# Substitutions in a minibinder against a cold shock domain protein

The target was a cold shock domain-containing protein from Actinomycetes.

Target sequence: MPARGGEGVVARYDADRGFGFITPDAGGDDLFLHVSVIVGSESLEKGDRVRYKVRQSDRGPQADRVERL

Starting binder sequence: MKFRVLSIKEGEINGKPMYETEFIDENGQKYLLVSYGKNIMALVQIKNGEWVSFQGKDYEKHKKNYESPVSPSDIKELVKLHKELVKKLKSQ

Predicted complex (target, then binder):
């Protein structure tokens, strides 16, 4: 079964356009995230540790419910 | 609807290439396509200047804030154009 969530590190975050990437601790490709799925009001930056879920989409998996640790 | 390319950029995340293509339509609405491997995120810039993702529930939340009506087929066309541009860039 593909991973449904995990922990990882923010690899990149473009605050102006509200998107970024998470490098999963478990390995595999980095995962897209959009600012709308960040829990709470905090912004992210490269190096932040996060917990996340995975949402499948027609254009590939994306992070969901991203929580800064 | 007709789309014009504003920019194409190549980036890198953890040693793997990432590509961004920005488009504008005839009404001035902007779109951003970001690809990494086989995965693509599509964003639309709405009236207040925010970039929102175009998929599922996010589309319906922001539908009335679009300057141009955006359909799933419009986004599919932008994805196709993005992929063609990336292929050209890689072959240079």
């Amino acid at each position: 079964m593909p991973a449904r969530g995990g922990e990882g590190v923010v690899a990149r975050y473009d605050a102006d356009r509200g998107f970024g990437f998470i490098t999963p601790d478990a390995g595999g490709d980095d995962l897209f995230l959009h600012v709308s799925v960040i829990v709470g009001s905090e912004s992210l930056e490269k190096g932040d540790r996060v917990r996340y879920k995975v949402r499948q989409s027609d254009r590939g998996p994306q992070a969901d419910r991203v929580e800064r640790l | 609807m007709k789309f014009r390319v504003l920019s194409i950029k190549e980036g890198e995340i953890n040693g793997k290439p990432m590509y961004e293509t920005e488009f504008i339509d005839e009404n001035g609405q902007k779109y951003l396509l970001v690809s990494y491997g086989k995965n693509i995120m599509a964003l639309v810039q709405i009236k207040n200047g925010e970039w929102v993702s175009f998929q599922g529930k996010d589309y319906e939340k922001h539908k009335k804030n679009y300057e141009s009506p955006v359909s799933p087929s419009d986004i599919k066309e932008l994805v196709k154009l993005h992929k063609e541009l990336v292929k050209k860039l890689k072959s240079q």

Every structure and effect described here was computed by a prediction model, not measured.

Candidate 1. When introduced into this binder, Ala42→Glu had essentially no effect on predicted binding. The alanine, on the fourth strand, had made no steady target contact. Glutamate reached target Arg59 and formed a salt bridge, while binder Asn39 lost contact with target Gly60. The added charge pair brought no net gain, and the starting design remained the running best.

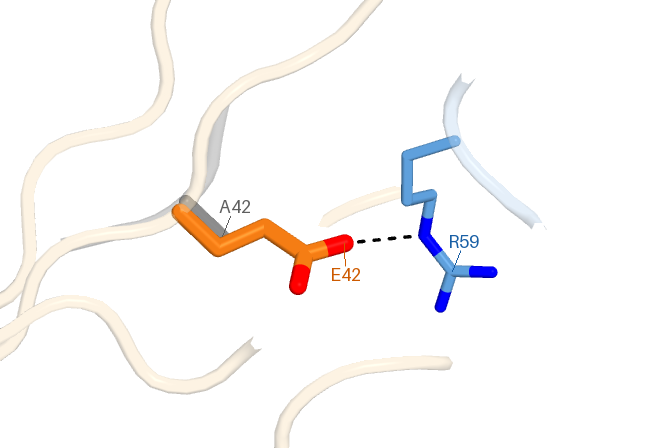
Ala42→Glu beside target Arg59, with the old side chain in gray, the new one in orange and target residues in blue. The close-ups each come from a single predicted structure, whose polar contacts are dashed; some don't hold up in repeat predictions, and the text doesn't count them.

Candidate 2. Gln55→Trp was likely a large setback. The binder's loop glutamine had hydrogen-bonded to target Gln62, and with tryptophan the model could not place the binder reliably. A bulky ring may have been hard to accommodate in this polar site.

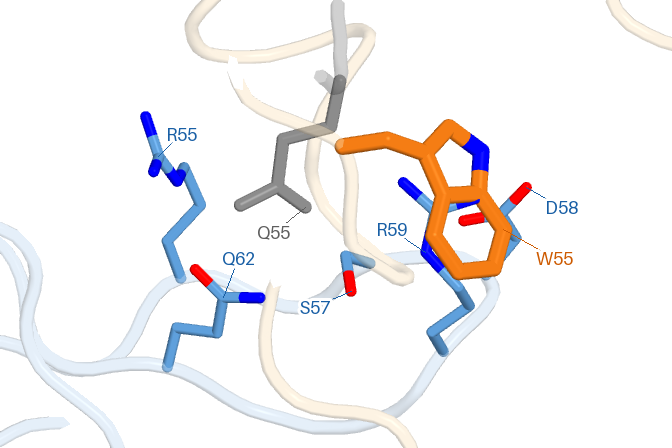
Gln55→Trp laid onto the earlier pose, with target Arg55, Ser57, Asp58, Arg59 and Gln62.

Candidate 3. The binder bearing Tyr36→Glu was predicted to stick to the target far worse than the running best. The tyrosine, on the third strand, had rested against target Phe21, Asp30 and Phe32. No dependable binding arrangement emerged with glutamate, which probably covered the phenylalanines poorly and brought a negative charge near target Asp30.

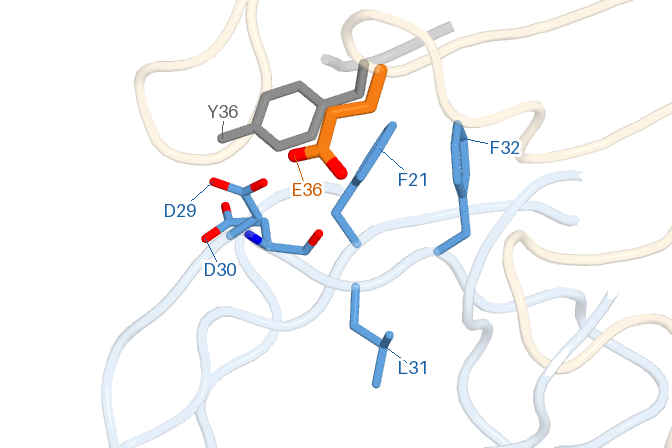
Tyr36→Glu laid onto the earlier pose, with target Phe21, Asp29, Asp30, Leu31 and Phe32.

Candidate 4. Lys38→Tyr left predicted binding about the same. Both side chains at this binder loop position only grazed target Arg59, which may explain why exchanging a charge for a ring mattered so little. The substitution was not kept.

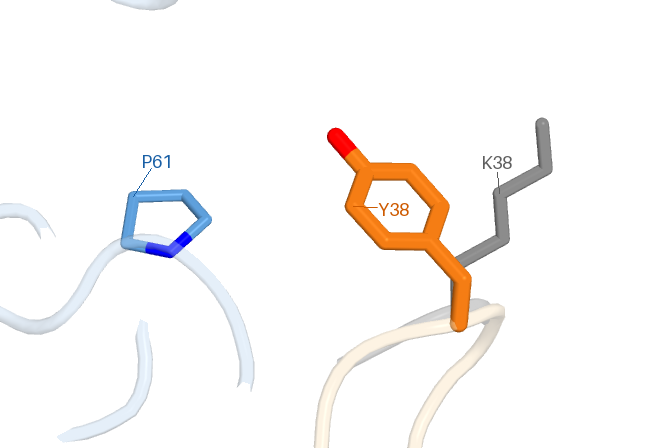
Lys38→Tyr near target Pro61.

Candidate 5. Ser53→Asp was likely an improvement. The serine, on the binder's fifth strand, had lain against target His34. Aspartate preserved that contact and added a salt bridge to target Arg55, while binder Gln55 switched its hydrogen bond from target Gln62 to the same arginine. A short acidic side chain appeared to suit this basic edge of the target, and the candidate became the running best.

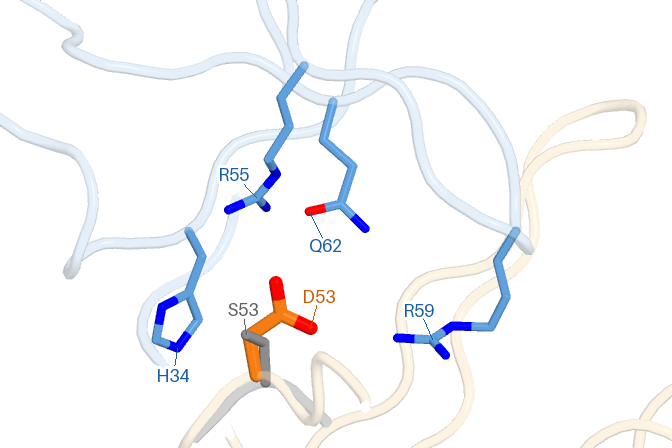
Ser53→Asp with target His34, Arg55, Arg59 and Gln62.

Candidate 6. With Tyr36→Pro, the binder was expected to hold the target far less well than the running best. Of the tyrosine's target partners, proline retained only Phe21. Binder Val34 and Asn39 also lost target Phe32, and the backbone hydrogen bond between binder Ile40 and target Arg59 disappeared. Proline lacks both an aromatic ring and a backbone NH, so it may have uncovered the aromatic patch and distorted the strand.

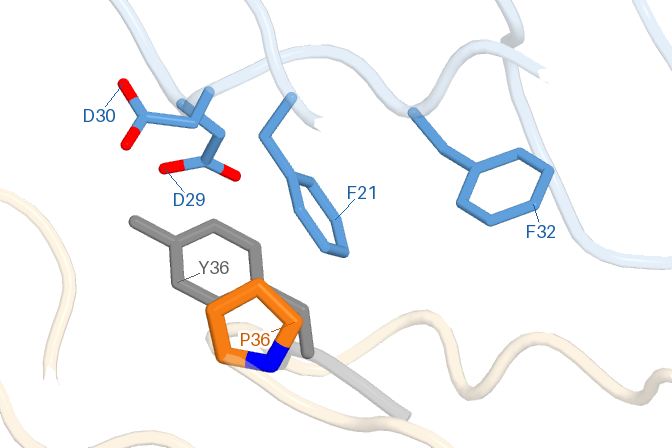
Tyr36→Pro with target Phe21, Asp29, Asp30 and Phe32.

Candidate 7. When introduced together, Ile13→Tyr/Val34→Ile severely impaired predicted binding. On the binder's first strand, tyrosine kept the isoleucine's contacts with target Arg12, Phe21 and Asp30 and added a hydrogen bond to Asp30. Binder residue 34 still met target Phe19 and Phe32. However, binder Asn14 lost its hydrogen bond to target Thr23, and binder Leu32 and Tyr36 lost target Phe19 and Asp30, respectively. The larger side chains may have displaced their neighbors, although neither could be blamed individually.

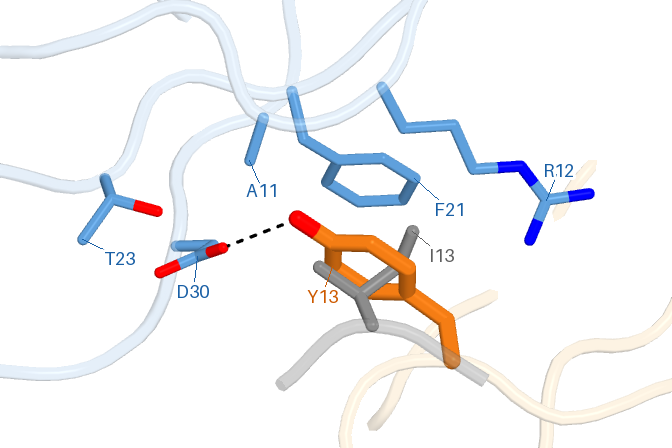
Ile13→Tyr with target Ala11, Arg12, Phe21, Thr23 and Asp30.

Candidate 8. Val79→Thr was likely a setback. Neither residue, in the binder's second helix, made steady contact with the target. The hydrogen bond from binder Gln55 to target Arg55 disappeared, but the contacts offered no clear explanation for the result.

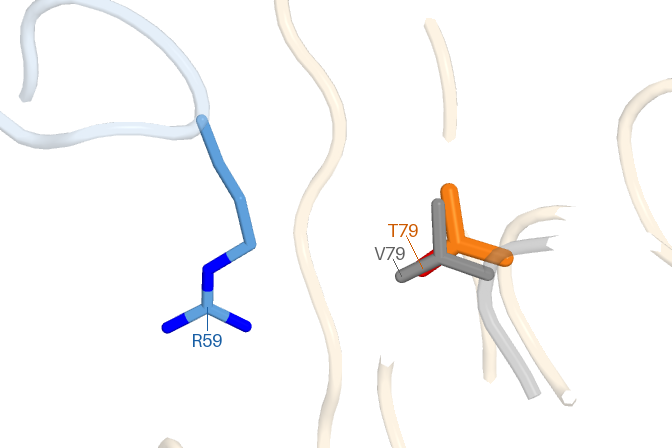
Val79→Thr with target Arg59.

Candidate 9. The binder bearing Ile40→Met was predicted to stick about as well as the running best, which it did not replace. Like isoleucine, methionine on the fourth strand lay against target Arg59 and shared a backbone hydrogen bond with it. Such a bond needs no particular side chain, which may explain the tolerance. Binder Gln55 again lost its bond to target Arg55, this time without evident cost.

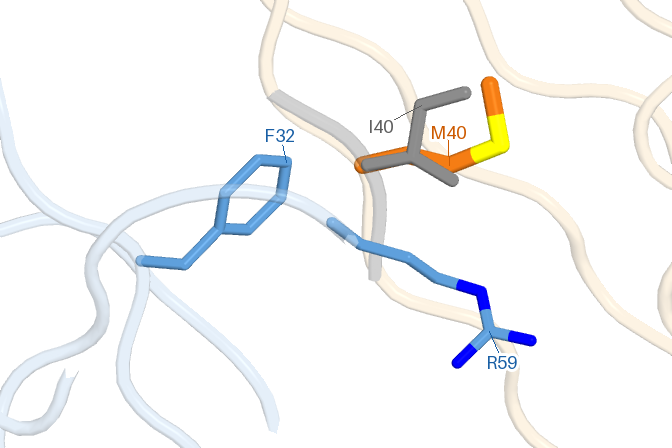
Ile40→Met with target Phe32 and Arg59.

Candidate 10. Ser35→Leu/Ile40→Arg greatly weakened predicted binding. Binder Ser35 had only brushed target Phe32, and leucine found no steady partner. The new arginine gave up the isoleucine's backbone bond and packing with target Arg59, instead forming a salt bridge with target Asp29 and touching Pro61. The binder shifted on the target, and its Ile13, Val34 and Tyr36 lost some of their contacts. Repulsion between binder Arg40 and target Arg59 was plausible, but the leucine could also have contributed.

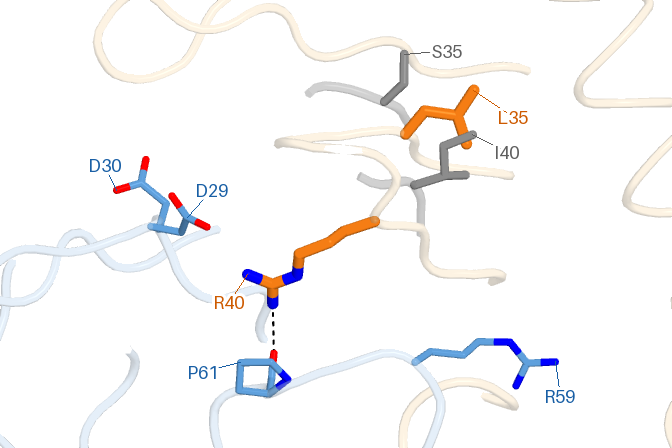
Ser35→Leu/Ile40→Arg with target Asp29, Asp30, Arg59 and Pro61, the old binder laid onto the new pose.

Candidate 11. Tyr36→Lys/Asp53→Asn was likely a major step backward. The modelled complex was too uncertain for new contacts to be assigned. The pair removed both the ring that had covered target Phe21 and Phe32 and the charge that had paired with target Arg55. Losing the tyrosine fitted the results of candidates 3 and 6, but its share of the effect was not isolated.

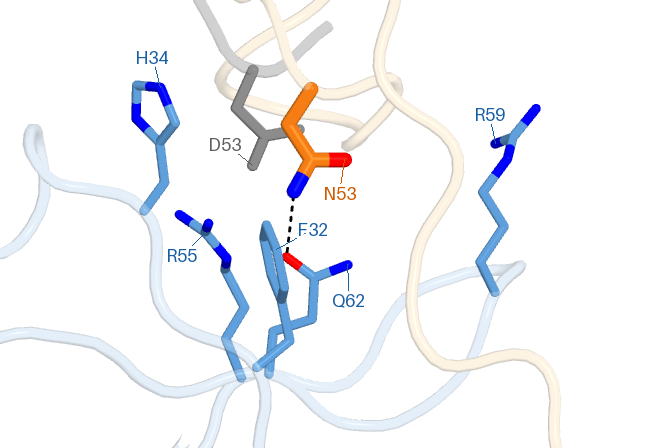
Asp53→Asn with target Phe32, His34, Arg55, Arg59 and Gln62.

Candidate 12. A binder carrying Ser35→Pro/Gln55→Glu was expected to stick far worse than the running best. Previously, the serine had skimmed target Phe32 and the glutamine had hydrogen-bonded to target Arg55. The variant could not be positioned with any certainty. Proline may have disrupted the binder strand that presented Val34 and Tyr36, but this candidate could not separate the two substitutions.

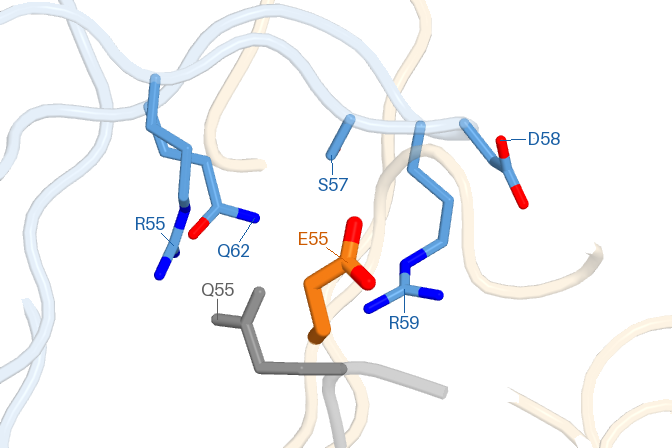
Gln55→Glu laid onto the earlier pose, with target Arg55, Ser57, Asp58, Arg59 and Gln62.

Candidate 13. When introduced into this binder, Asp53→Phe/Phe54→Gly sharply reduced predicted binding. The aspartate's contacts with target His34 and Arg55 vanished, as did the backbone hydrogen bond from binder residue 54 to target Arg59. Both new residues merely grazed that arginine. The binder moved, pulling its Tyr36 and Asn39 off target Phe32 and breaking the backbone bond at its Ile40. The bulky, uncharged phenylalanine, the flexible glycine or both may have unsettled this edge.

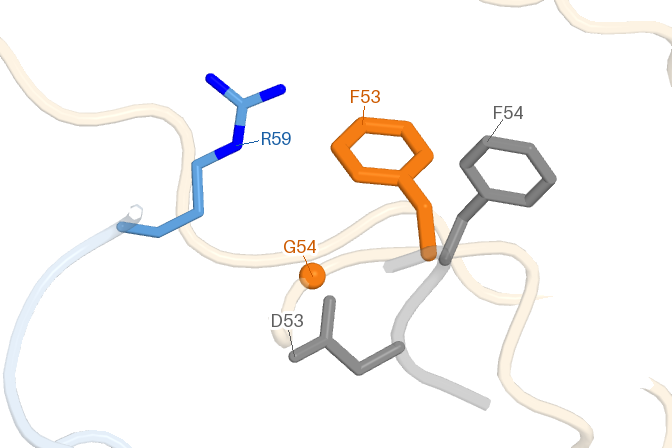
Asp53→Phe/Phe54→Gly with target Arg59, the old binder laid onto the new pose.

Candidate 14. Asn14→Leu was likely a severe setback. From a binder loop, the asparagine had hydrogen-bonded to target Thr23 and Asp30. Leucine made only glancing contact with them, and neighboring binder Ile13 lost target Asp30. Because leucine is similar in size but its side chain cannot form hydrogen bonds, the polar amide was probably what this site required.

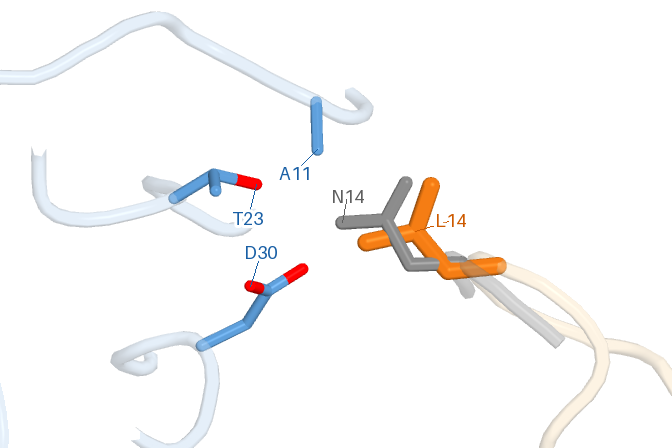
Asn14→Leu with target Ala11, Thr23 and Asp30.

Candidate 15. The binder bearing Ile13→His was predicted to stick worse than the running best. Histidine kept the contacts with target Arg12, Phe21 and Asp30 and added a hydrogen bond to Asp30. As in candidate 7, however, binder Asn14 lost target Thr23, binder Leu32 lost target Phe19, and binder Tyr36 lost target Asp30. The repeated pattern suggested that a polar ring here disturbed more than its new bond repaid.

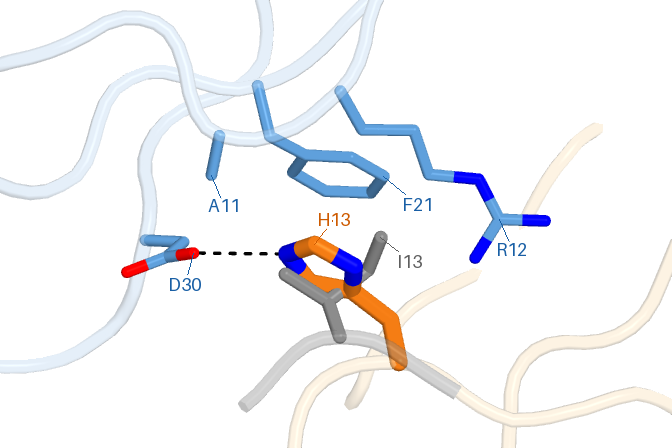
Ile13→His with target Ala11, Arg12, Phe21 and Asp30.

Candidate 16. On its own, Gln55→Glu impaired predicted binding. The binder's glutamate exchanged the glutamine's hydrogen bond to target Arg55 for a salt bridge with target Arg59, and binder Ile13 lost target Asp30. A complementary charge was evidently not sufficient. The decline was milder than in candidate 12, implying that proline had added to the damage there.

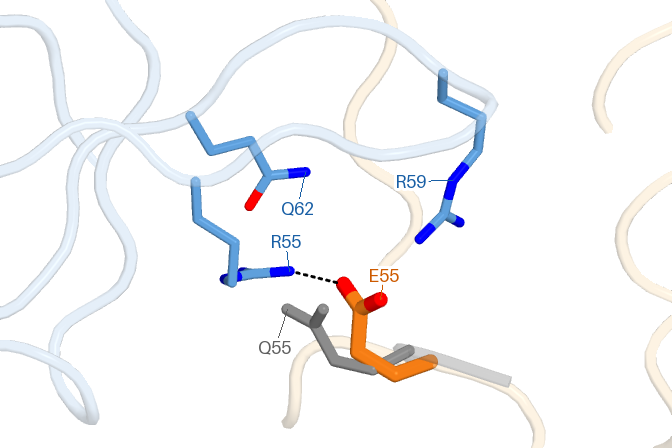
Gln55→Glu with target Arg55, Arg59 and Gln62.

Candidate 17. Gly11→Lys/Asp53→Gly was likely a large loss. Binder Gly11, on the first strand, had had no steady target partner, whereas binder Asp53 had engaged target His34 and Arg55. The model found no trustworthy arrangement for the variant. Removing the aspartate may have been responsible, but lysine could also have disturbed the binder's fold.

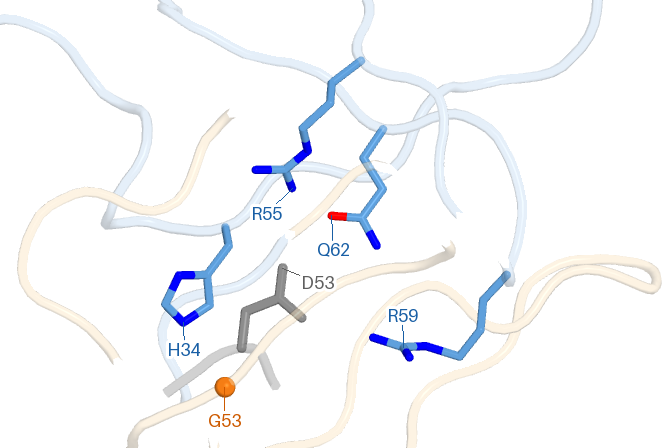
Asp53→Gly laid onto the earlier pose, with target His34, Arg55, Arg59 and Gln62.

Candidate 18. With Ile40→Leu, the binder was expected to stick about as well as the running best, and the substitution was not kept. Leucine preserved the backbone hydrogen bond to target Arg59 but no longer packed against that residue. Binder Asp53 and Gln55 also lost their bonds to target Arg55. Those side-chain interactions therefore seemed individually dispensable here, and the salt bridge might not have been the whole reason for the gain in candidate 5.

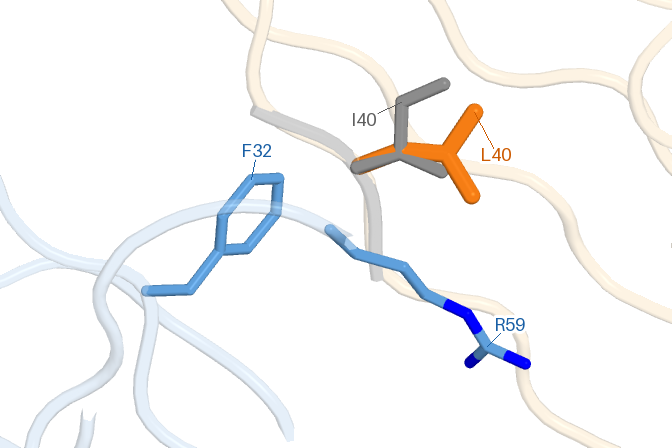
Ile40→Leu with target Phe32 and Arg59.

Candidate 19. When introduced together, Lys38→Arg/Gln55→Asp improved predicted binding. Binder Arg38, like the lysine, scarcely reached target Arg59. In place of the glutamine's hydrogen bond to target Arg55, binder Asp55 made a backbone hydrogen bond to that residue, lay against target Ser57 and formed a salt bridge with target Arg59, despite the nearby like charge of target Asp58. Binder Lys57 now touched target Arg55 and paired with target Asp64. Binder Asp53 traded its salt bridge for a hydrogen bond to target Gln62, and binder Phe54 lost its backbone bond to target Arg59. Being shorter than glutamate, aspartate may have let the loop settle more favorably, although neither substitution was tested alone. This candidate became the running best.

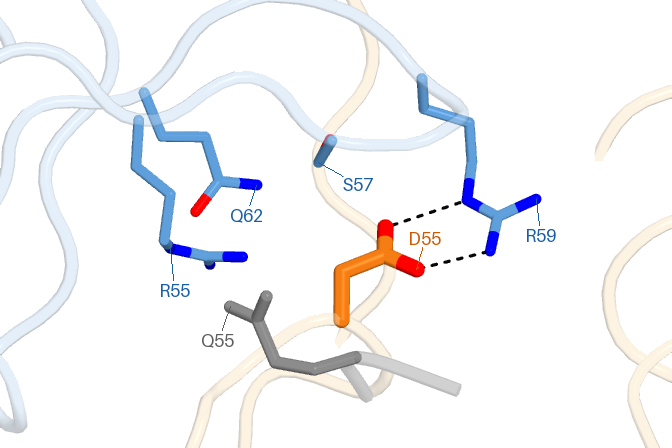
Gln55→Asp with target Arg55, Ser57, Arg59 and Gln62.

The best design overall was candidate 19, carrying Lys38→Arg/Ser53→Asp/Gln55→Asp. It was predicted to bind far better than the starting design, with a confidently modelled interface.

Final binder sequence: MKFRVLSIKEGEINGKPMYETEFIDENGQKYLLVSYGRNIMALVQIKNGEWVDFDGKDYEKHKKNYESPVSPSDIKELVKLHKELVKKLKSQ

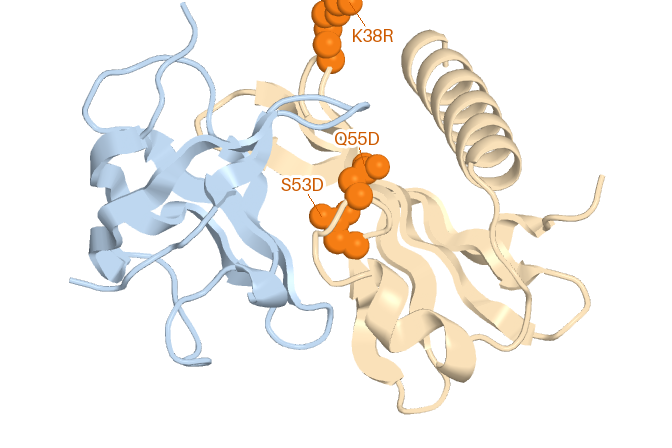
The whole final complex, with the target in pale blue, the binder in pale orange and the side chains that differ from the start as orange spheres.

The predictions favored a binder that covered the target's aromatic patch of Phe19, Phe21 and Phe32 with hydrophobic side chains. Binder Tyr36 was central, supported by Ile13, Met18, Val34, Met41 and Leu43. At the rim, binder Asn14 supplied an amide for target Thr23 and Asp30, while binder Lys16, Glu20 and Glu22 paired with target Asp29, Arg12 and Arg17, although these charged positions were not varied.

Along the target edge formed by His34, Arg55, Arg59 and Gln62, the predictions favored short acidic side chains: aspartate at binder position 53 and, in company with Arg38, at position 55. Binder position 40 accepted isoleucine, leucine or methionine, each preserving the backbone bond to target Arg59.

The predictions disfavored glutamate or proline at binder position 36, polar rings at 13, leucine at 14, and tryptophan or glutamate at 55. Paired substitutions that removed binder Asp53 or replaced Ser35 also fared poorly. An added salt bridge or hydrogen bond was no guarantee of better predicted binding, especially when neighboring contacts were lost in exchange.